# Swaps in a helical minibinder against an anti-sigma factor antagonist

This site on an anti-sigma factor antagonist from Thermodesulfobacteriota posed a problem of mixed chemistry. Its helices presented leucine, valine, methionine and phenylalanine alongside serines and charged side chains, so a binder had to cover greasy surface while accommodating the polar groups beside it.

Target sequence: MDITCTLSNNRALVGLSGRMDAVTAPAFEQHCESLITQGTTAVIADMSGLEYISSAGLRSILSSAKKLRTAGGNLSFCGMTGMVDEVFRVSGFFKMFRVFATKDEALAE

Starting minibinder, 74 residues: NIEGLSTEELEELARILRREMRELEGRVFERMPDYMSDDEVFRKISALLKIIAPLLDLYQATRREIRRNRRRNN

This is the structural model for those sequences.
């Protein structure tokens, strides 16, 4: 799994590509923890490059979202398609998280 | 194991798995008060993930096998 990051207006746009599972999800958690330490707590996860997410990946996203909220920020998502979108729906994630169709829409907030 | 199933059987399995996961999601959130704290929602999502994890993994494997079958028929 590859992670990219662009900082703008005290927000981080974090691009995810490949597969998020028990092996790769810790990198996302560590990246979010680093952002918190640097003072950036508003995070947008761009999911457009993510092809797969396991239940362990979802737990890691949930854990990171809780840490960001505890630090006074939030986690939102954009660009979800296909199976990842369905997985978020059946996991109940849409009941808690803002999800935007595109990164431009997420950034316009 | 899903590798011996026909495309029609795999499609039926995927429908059943999605329906079961959506029903479990509905049960976890069935008694939502007018307002639910973020902590309570986090707890419900966490509980749901524990329950649906094997269904989720099988669902995704099933969907992958359907795509493989469709590519072989081209």
């Amino acid at each position: 799994m590859d992670i990219t990051c662009t900082l703008s207006n005290n927000r981080a746009l974090v691009g995810l590509s490949g597969r998020m599972d028990a092996v790769t999800a810790p990198a996302f958690e560590q990246h979010c923890e680093s952002l918190i330490t640097q003072g950036t707590t508003a995070v947008i996860a761009d999911m457009s490059g993510l092809e797969y997410i396991s239940s362990a990946g979802l737990r890691s996203i949930l854990s990171s979202a809780k840490k960001l909220r505890t630090a006074g920020g939030n986690l939102s998502f954009c660009g979800m398609t296909g199976m990842v979108d369905e997985v978020f729906r059946v996991s109940g994630f849409f009941k808690m998280f803002r999800v935007f169709a595109t990164k431009d829409e997420a950034l316009a907030e | 194991n899903i590798e011996g199933l026909s495309t029609e059987e795999l499609e039926e399995l995927a429908r059943i798995l999605r329906r079961e996961m959506r029903e479990l999601e509905g049960r976890v959130f069935e008694r939502m008060p007018d307002y639910m704290s973020d902590d309570e929602v986090f707890r419900k999502i966490s509980a749901l993930l524990k329950i649906i994890a094997p269904l989720l993994d099988l669902y995704q494997a099933t969907r992958r096998e359907i795509r493989r079958n469709r590519r072989r028929n081209n």

All structures and effects on binding described here were predicted by computer, and none was measured in a laboratory.

At the start, the binder's second helix ran from target R69 and M96, past L62, F93 and S91, to V87, M83 and Y52. Its first helix touched target V90 and formed salt bridges with E86 and K95. Each step applied one or more swaps to the parent, the best design so far, and was judged against it.

## L48Q

L48Q, in the second helix, was predicted to be harmless but brought no gain. Glutamine kept leucine's contact with target S91 and added a hydrogen bond to the V90 backbone. That bond may only have repaid the cost of taking an amide out of water, and the parent kept leucine.

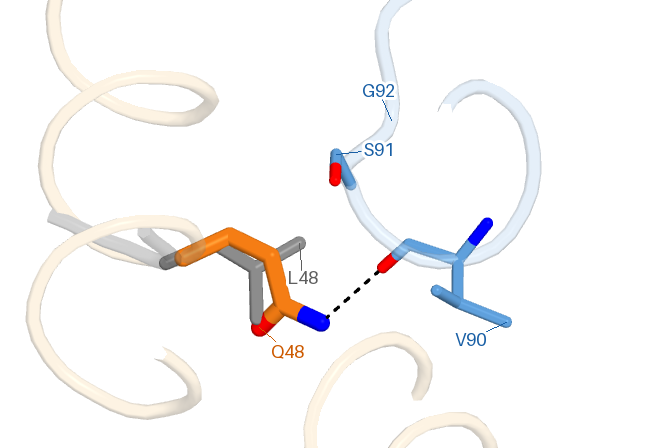
L48Q, with the old side chain in gray, the new one in orange and target V90, S91 and G92 in blue. Throughout, dashed lines are the polar contacts of just the one model drawn; some don't hold up in repeat predictions, and the text doesn't count them.

## I52Y

One turn along, I52Y was predicted to be very harmful and was dropped. Like isoleucine, tyrosine lay against target S91, and it also hydrogen-bonded to the V90 backbone. However, binder D38, I45 and L48 lost contacts, suggesting that the bulky ring disturbed the seating of the helix.

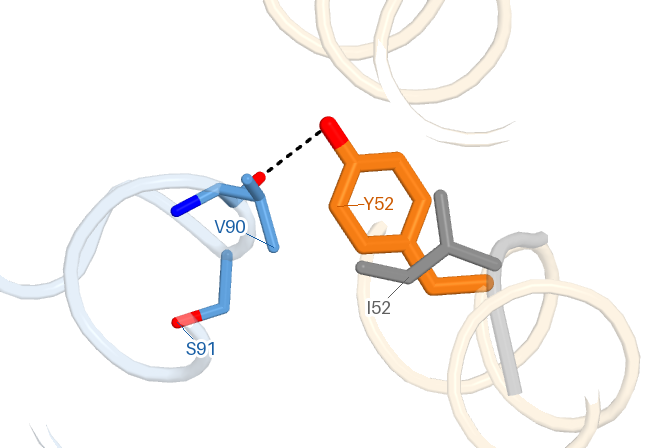
I52Y beside target V90 and S91.

## L56E+R67F

The second-helix pair L56E+R67F was set aside with a harmful prediction. Position 56 traded nonpolar contact with target V87 for a hydrogen bond to S91, while neither residue at 67 engaged the target steadily. Partial burial of a carboxylate was the likelier cause, although the swaps were not separated.

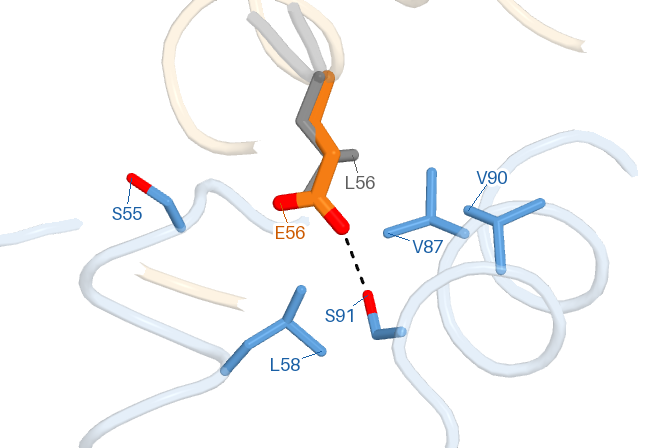
L56E among target S55, L58, V87, V90 and S91.

## M21Y

In the first helix, M21Y was predicted to be harmful, so methionine stayed. Both side chains rested on target V90, and binder Y59 gained contact with target M83. These contacts did not explain the decline.

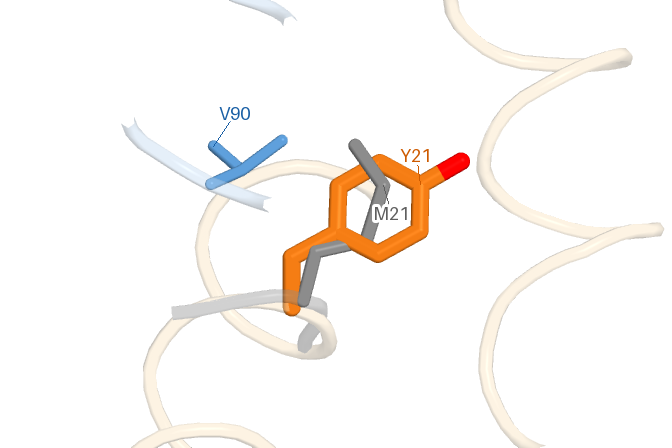
M21Y next to target V90.

## V41T

The prediction for V41T, early in the second helix, was neutral, and the parent stood. Threonine touched target M96 as valine had, although binder D38 lost its contact there. The similar branched shape probably made the hydroxyl tolerable.

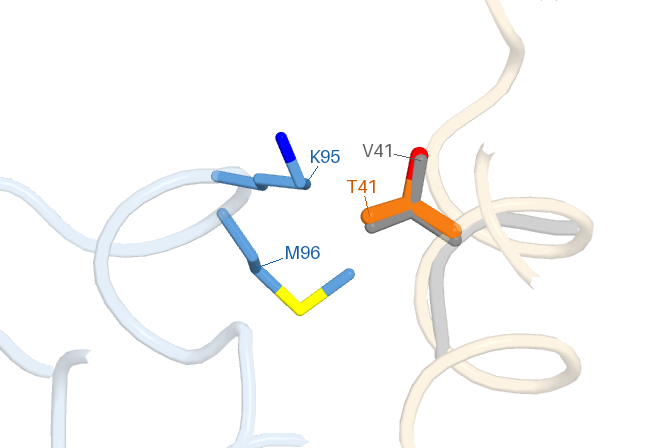
V41T near target K95 and M96.

## I45F+L49Y

Together, I45F+L49Y were predicted to be very harmful, and neither was kept. In the middle of the interface, F45 retained target L62, F93 and M96 but lost G92. Binder Y49 gave up target L58 and F93, lying against S55 and R59. The rings may have fitted this hydrophobic patch poorly, though either swap could have been responsible.

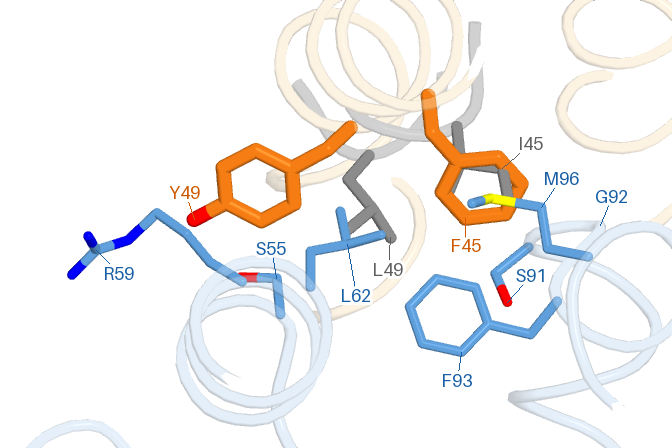
I45F+L49Y with target S55, R59, L62, G92, F93 and M96.

## F42Y

F42Y, in the second helix, made little predicted difference and was not adopted. Tyrosine preserved the ring's contacts with target L62, A65, K66, R69 and M96, losing only F97. The position apparently had room for a polar group.

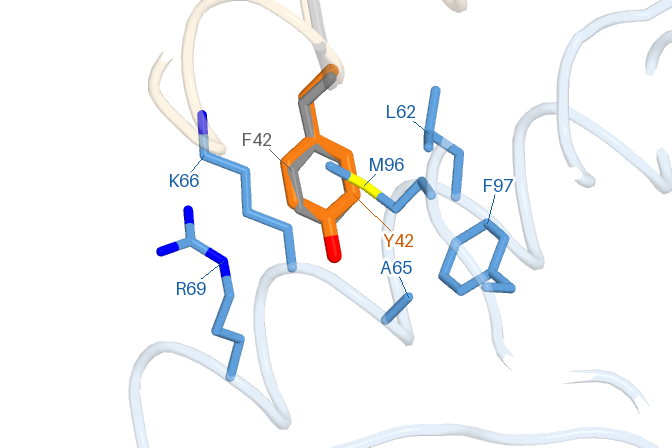
F42Y against target L62, A65, K66, R69, M96 and F97.

## F29Y+Q60H

With a swap in each helix, F29Y+Q60H was predicted to be harmful and was discarded. Binder Y29 stayed on target K95 and added a hydrogen bond to the G92 backbone. Binder H60 kept glutamine's bond to the target I53 backbone but lost V87. Binder D38, V41 and F42 also shed contacts, which may have outweighed the new bond.

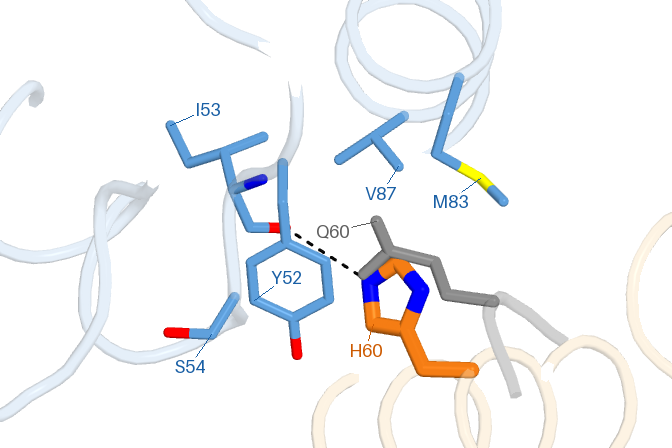
Q60H near target Y52, I53, S54, M83 and V87.

## R22M+F42H

R22M+F42H was predicted to be helpful and became the parent. In the first helix, methionine settled onto target V90, which arginine had only grazed. Binder H42 gave up target A65, R69 and F97, kept L62, K66 and M96, and hydrogen-bonded to the L62 backbone. Better nonpolar cover of the valine, the new bond, or both could have contributed.

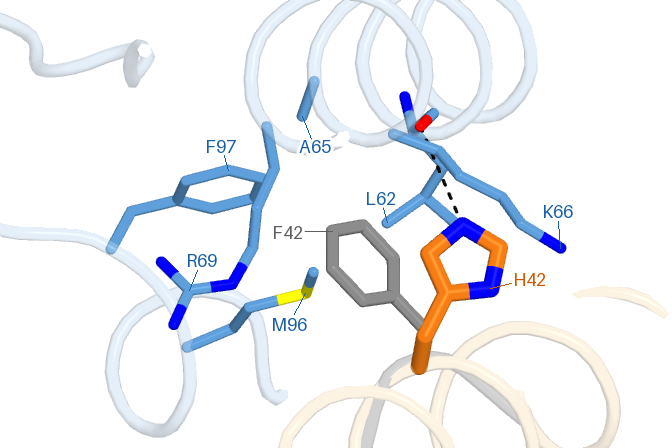
F42H with target L62, A65, K66, R69, M96 and F97.

## D57E+Q60L

Late in the second helix, D57E+Q60L came out as harmless in the prediction, without displacing the parent. Glutamate reproduced aspartate's hydrogen bonds to the side chain and backbone of target S55. Leucine held on to target Y52 and M83 but lost V87 and the I53 backbone bond, suggesting that this bond was dispensable here.

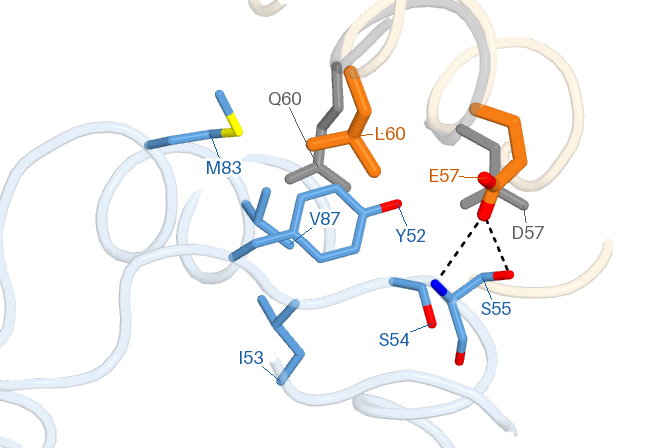
D57E+Q60L beside target Y52, I53, S55, M83 and V87.

## R18E

The first-helix charge reversal R18E was predicted to be harmful, and arginine remained. A salt bridge with target E86 gave way to neighbouring negative charges, making repulsion a likely cause. Binder H42 also lost contact with target K66, and binder D57 lost a hydrogen bond to target S55.

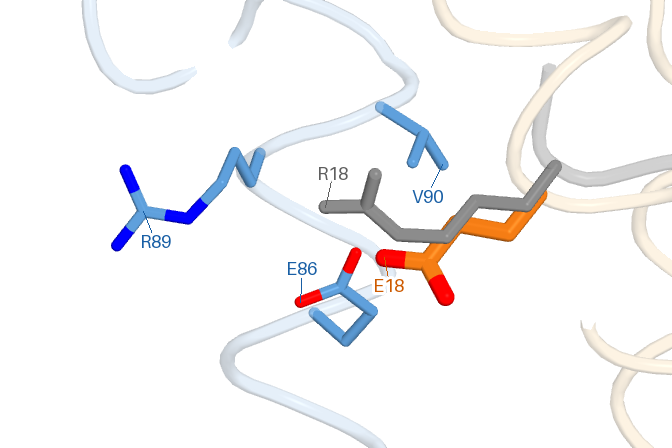
R18E near target E86, R89 and V90.

## L49R+A53N

A very harmful prediction ruled out L49R+A53N. In the parent, L49 lay against target L58, R59, L62 and F93, while binder A53 only brushed target S55 and R59. The variant could not be placed reliably, so its contacts were unknown. Plausibly, arginine was a poor match for a greasy patch bordered by positive charge, but A53N may have shared the blame.

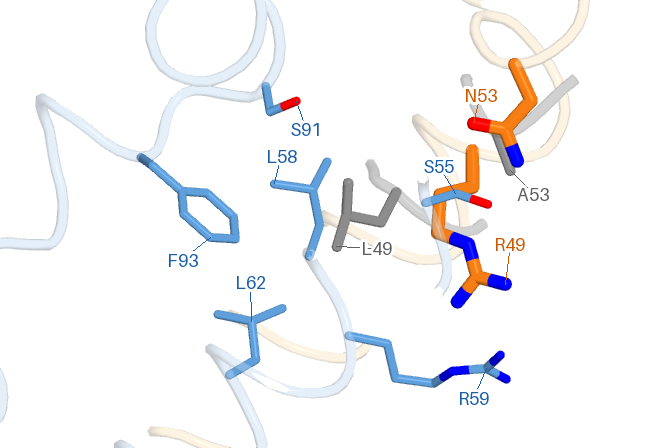
L49R+A53N with target S55, L58, R59, L62, S91 and F93.

## H42F+K50A

H42F+K50A was predicted to be harmless, roughly matching the parent, which was retained. Phenylalanine regained target A65 and R69 and lost the L62 backbone bond, while alanine removed lysine's faint contact with target R59. This hinted that R22M had supplied the earlier gain, although K50A prevented a clean comparison.

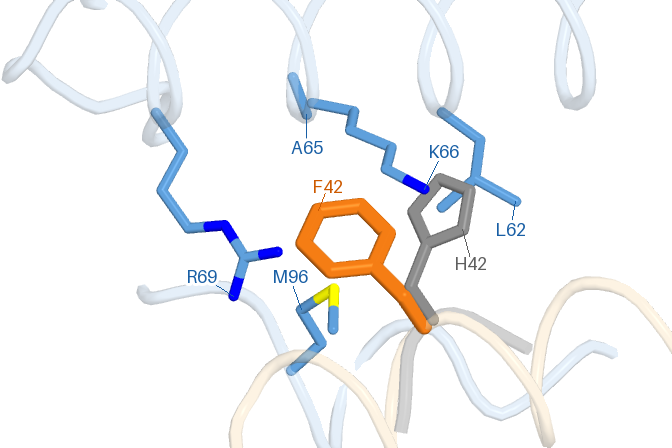
H42F against target L62, A65, K66, R69 and M96.

## Y59I

In the second helix, Y59I was predicted to be very harmful and went no further. Tyrosine had covered target M83 and E86, whereas isoleucine scarcely reached E86. The shorter side chain probably left this surface uncovered, and a new salt bridge from binder R63 to target E86 did not compensate.

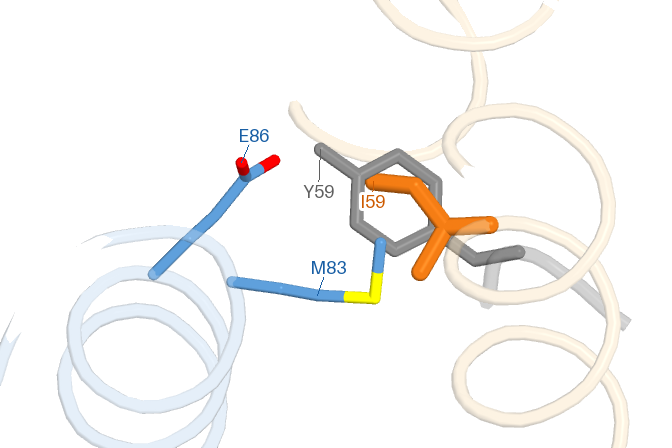
Y59I beside target M83 and E86.

## Y59W

At the same position, Y59W was predicted to be helpful and was carried forward. Tryptophan left target M83, kept E86 and reached V87 and V90. Taken with the isoleucine result, this suggested that a broad aromatic face suited this stretch of target helix.

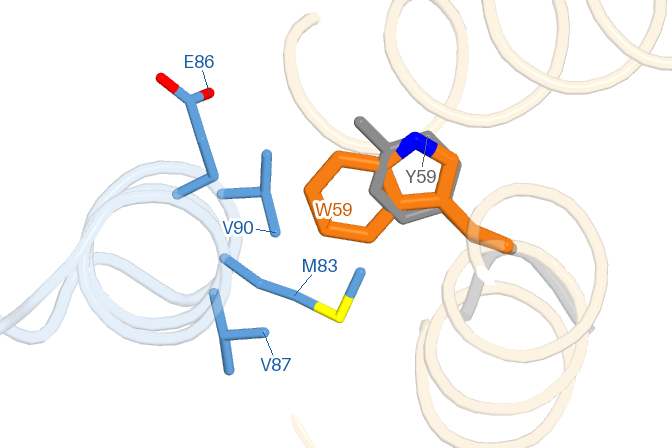
Y59W with target M83, E86, V87 and V90.

## Q60N+R64L

The prediction for Q60N+R64L was helpful, and both swaps joined the parent. Asparagine kept target Y52 and the I53 backbone bond while releasing M83 and V87. Leucine replaced an arginine that had sat near the likewise positive target R19, and it nestled against Y52 and M83. Binder R63 gained a hydrogen bond to the target M83 backbone, and binder R67 also reached that residue. Less repulsion and added nonpolar contact were plausible reasons, but neither swap was tested alone.

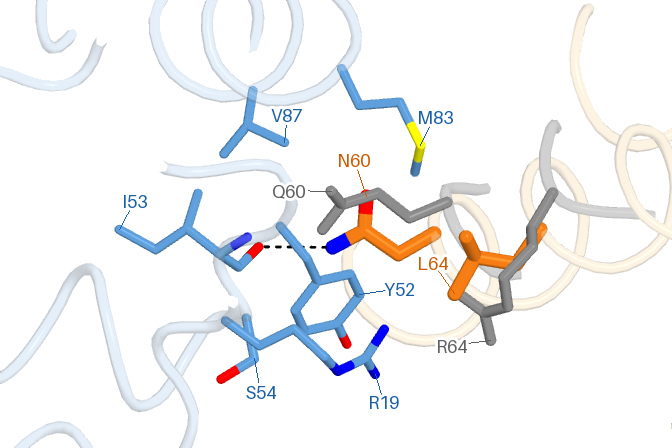
Q60N+R64L among target R19, Y52, I53, M83 and V87.

## The combined design: R22M+F42H+Y59W+Q60N+R64L

Best design overall: NIEGLSTEELEELARILRREMMELEGRVFERMPDYMSDDEVHRKISALLKIIAPLLDLWNATRLEIRRNRRRNN

This design was predicted to be far better than the start, and its interface was modelled with confidence.

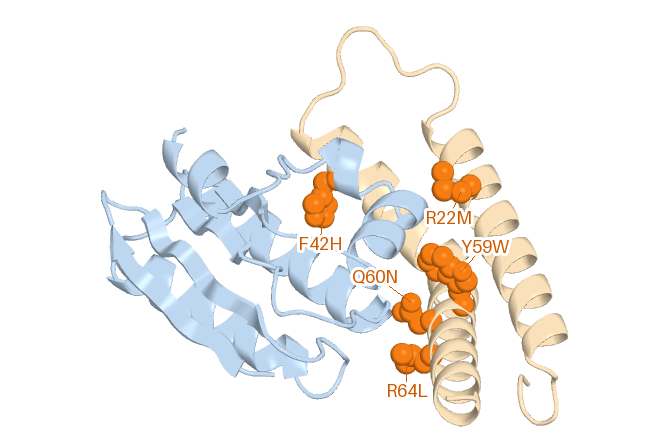
The whole final complex, with the target in pale blue, the binder in pale orange and side chains that differ from the start as orange spheres.

## What the target wanted from a binder

The predictions favored an aliphatic core at binder I45, L49, I52 and L56, facing target L58, L62, V87, S91 and F93. Every step that put a ring or a charge there fared worse, even when it added a hydrogen bond, although only I52Y was tested alone. Binder position 59, by contrast, favored a large aromatic, with tryptophan the best tried.

Around that core, the preferred design had methionines at 21 and 22 against target V90, and leucine at 64 against target Y52 and M83. It also paired binder R18 with target E86, and an acid at 57 with target S55. Binder positions 41, 42 and 48 tolerated polar side chains of similar size, and 60 accepted asparagine or leucine in paired swaps. Beyond the core, the predictions argued against tyrosine at 21, a short branched residue at 59, and a negative charge at 18 facing target E86.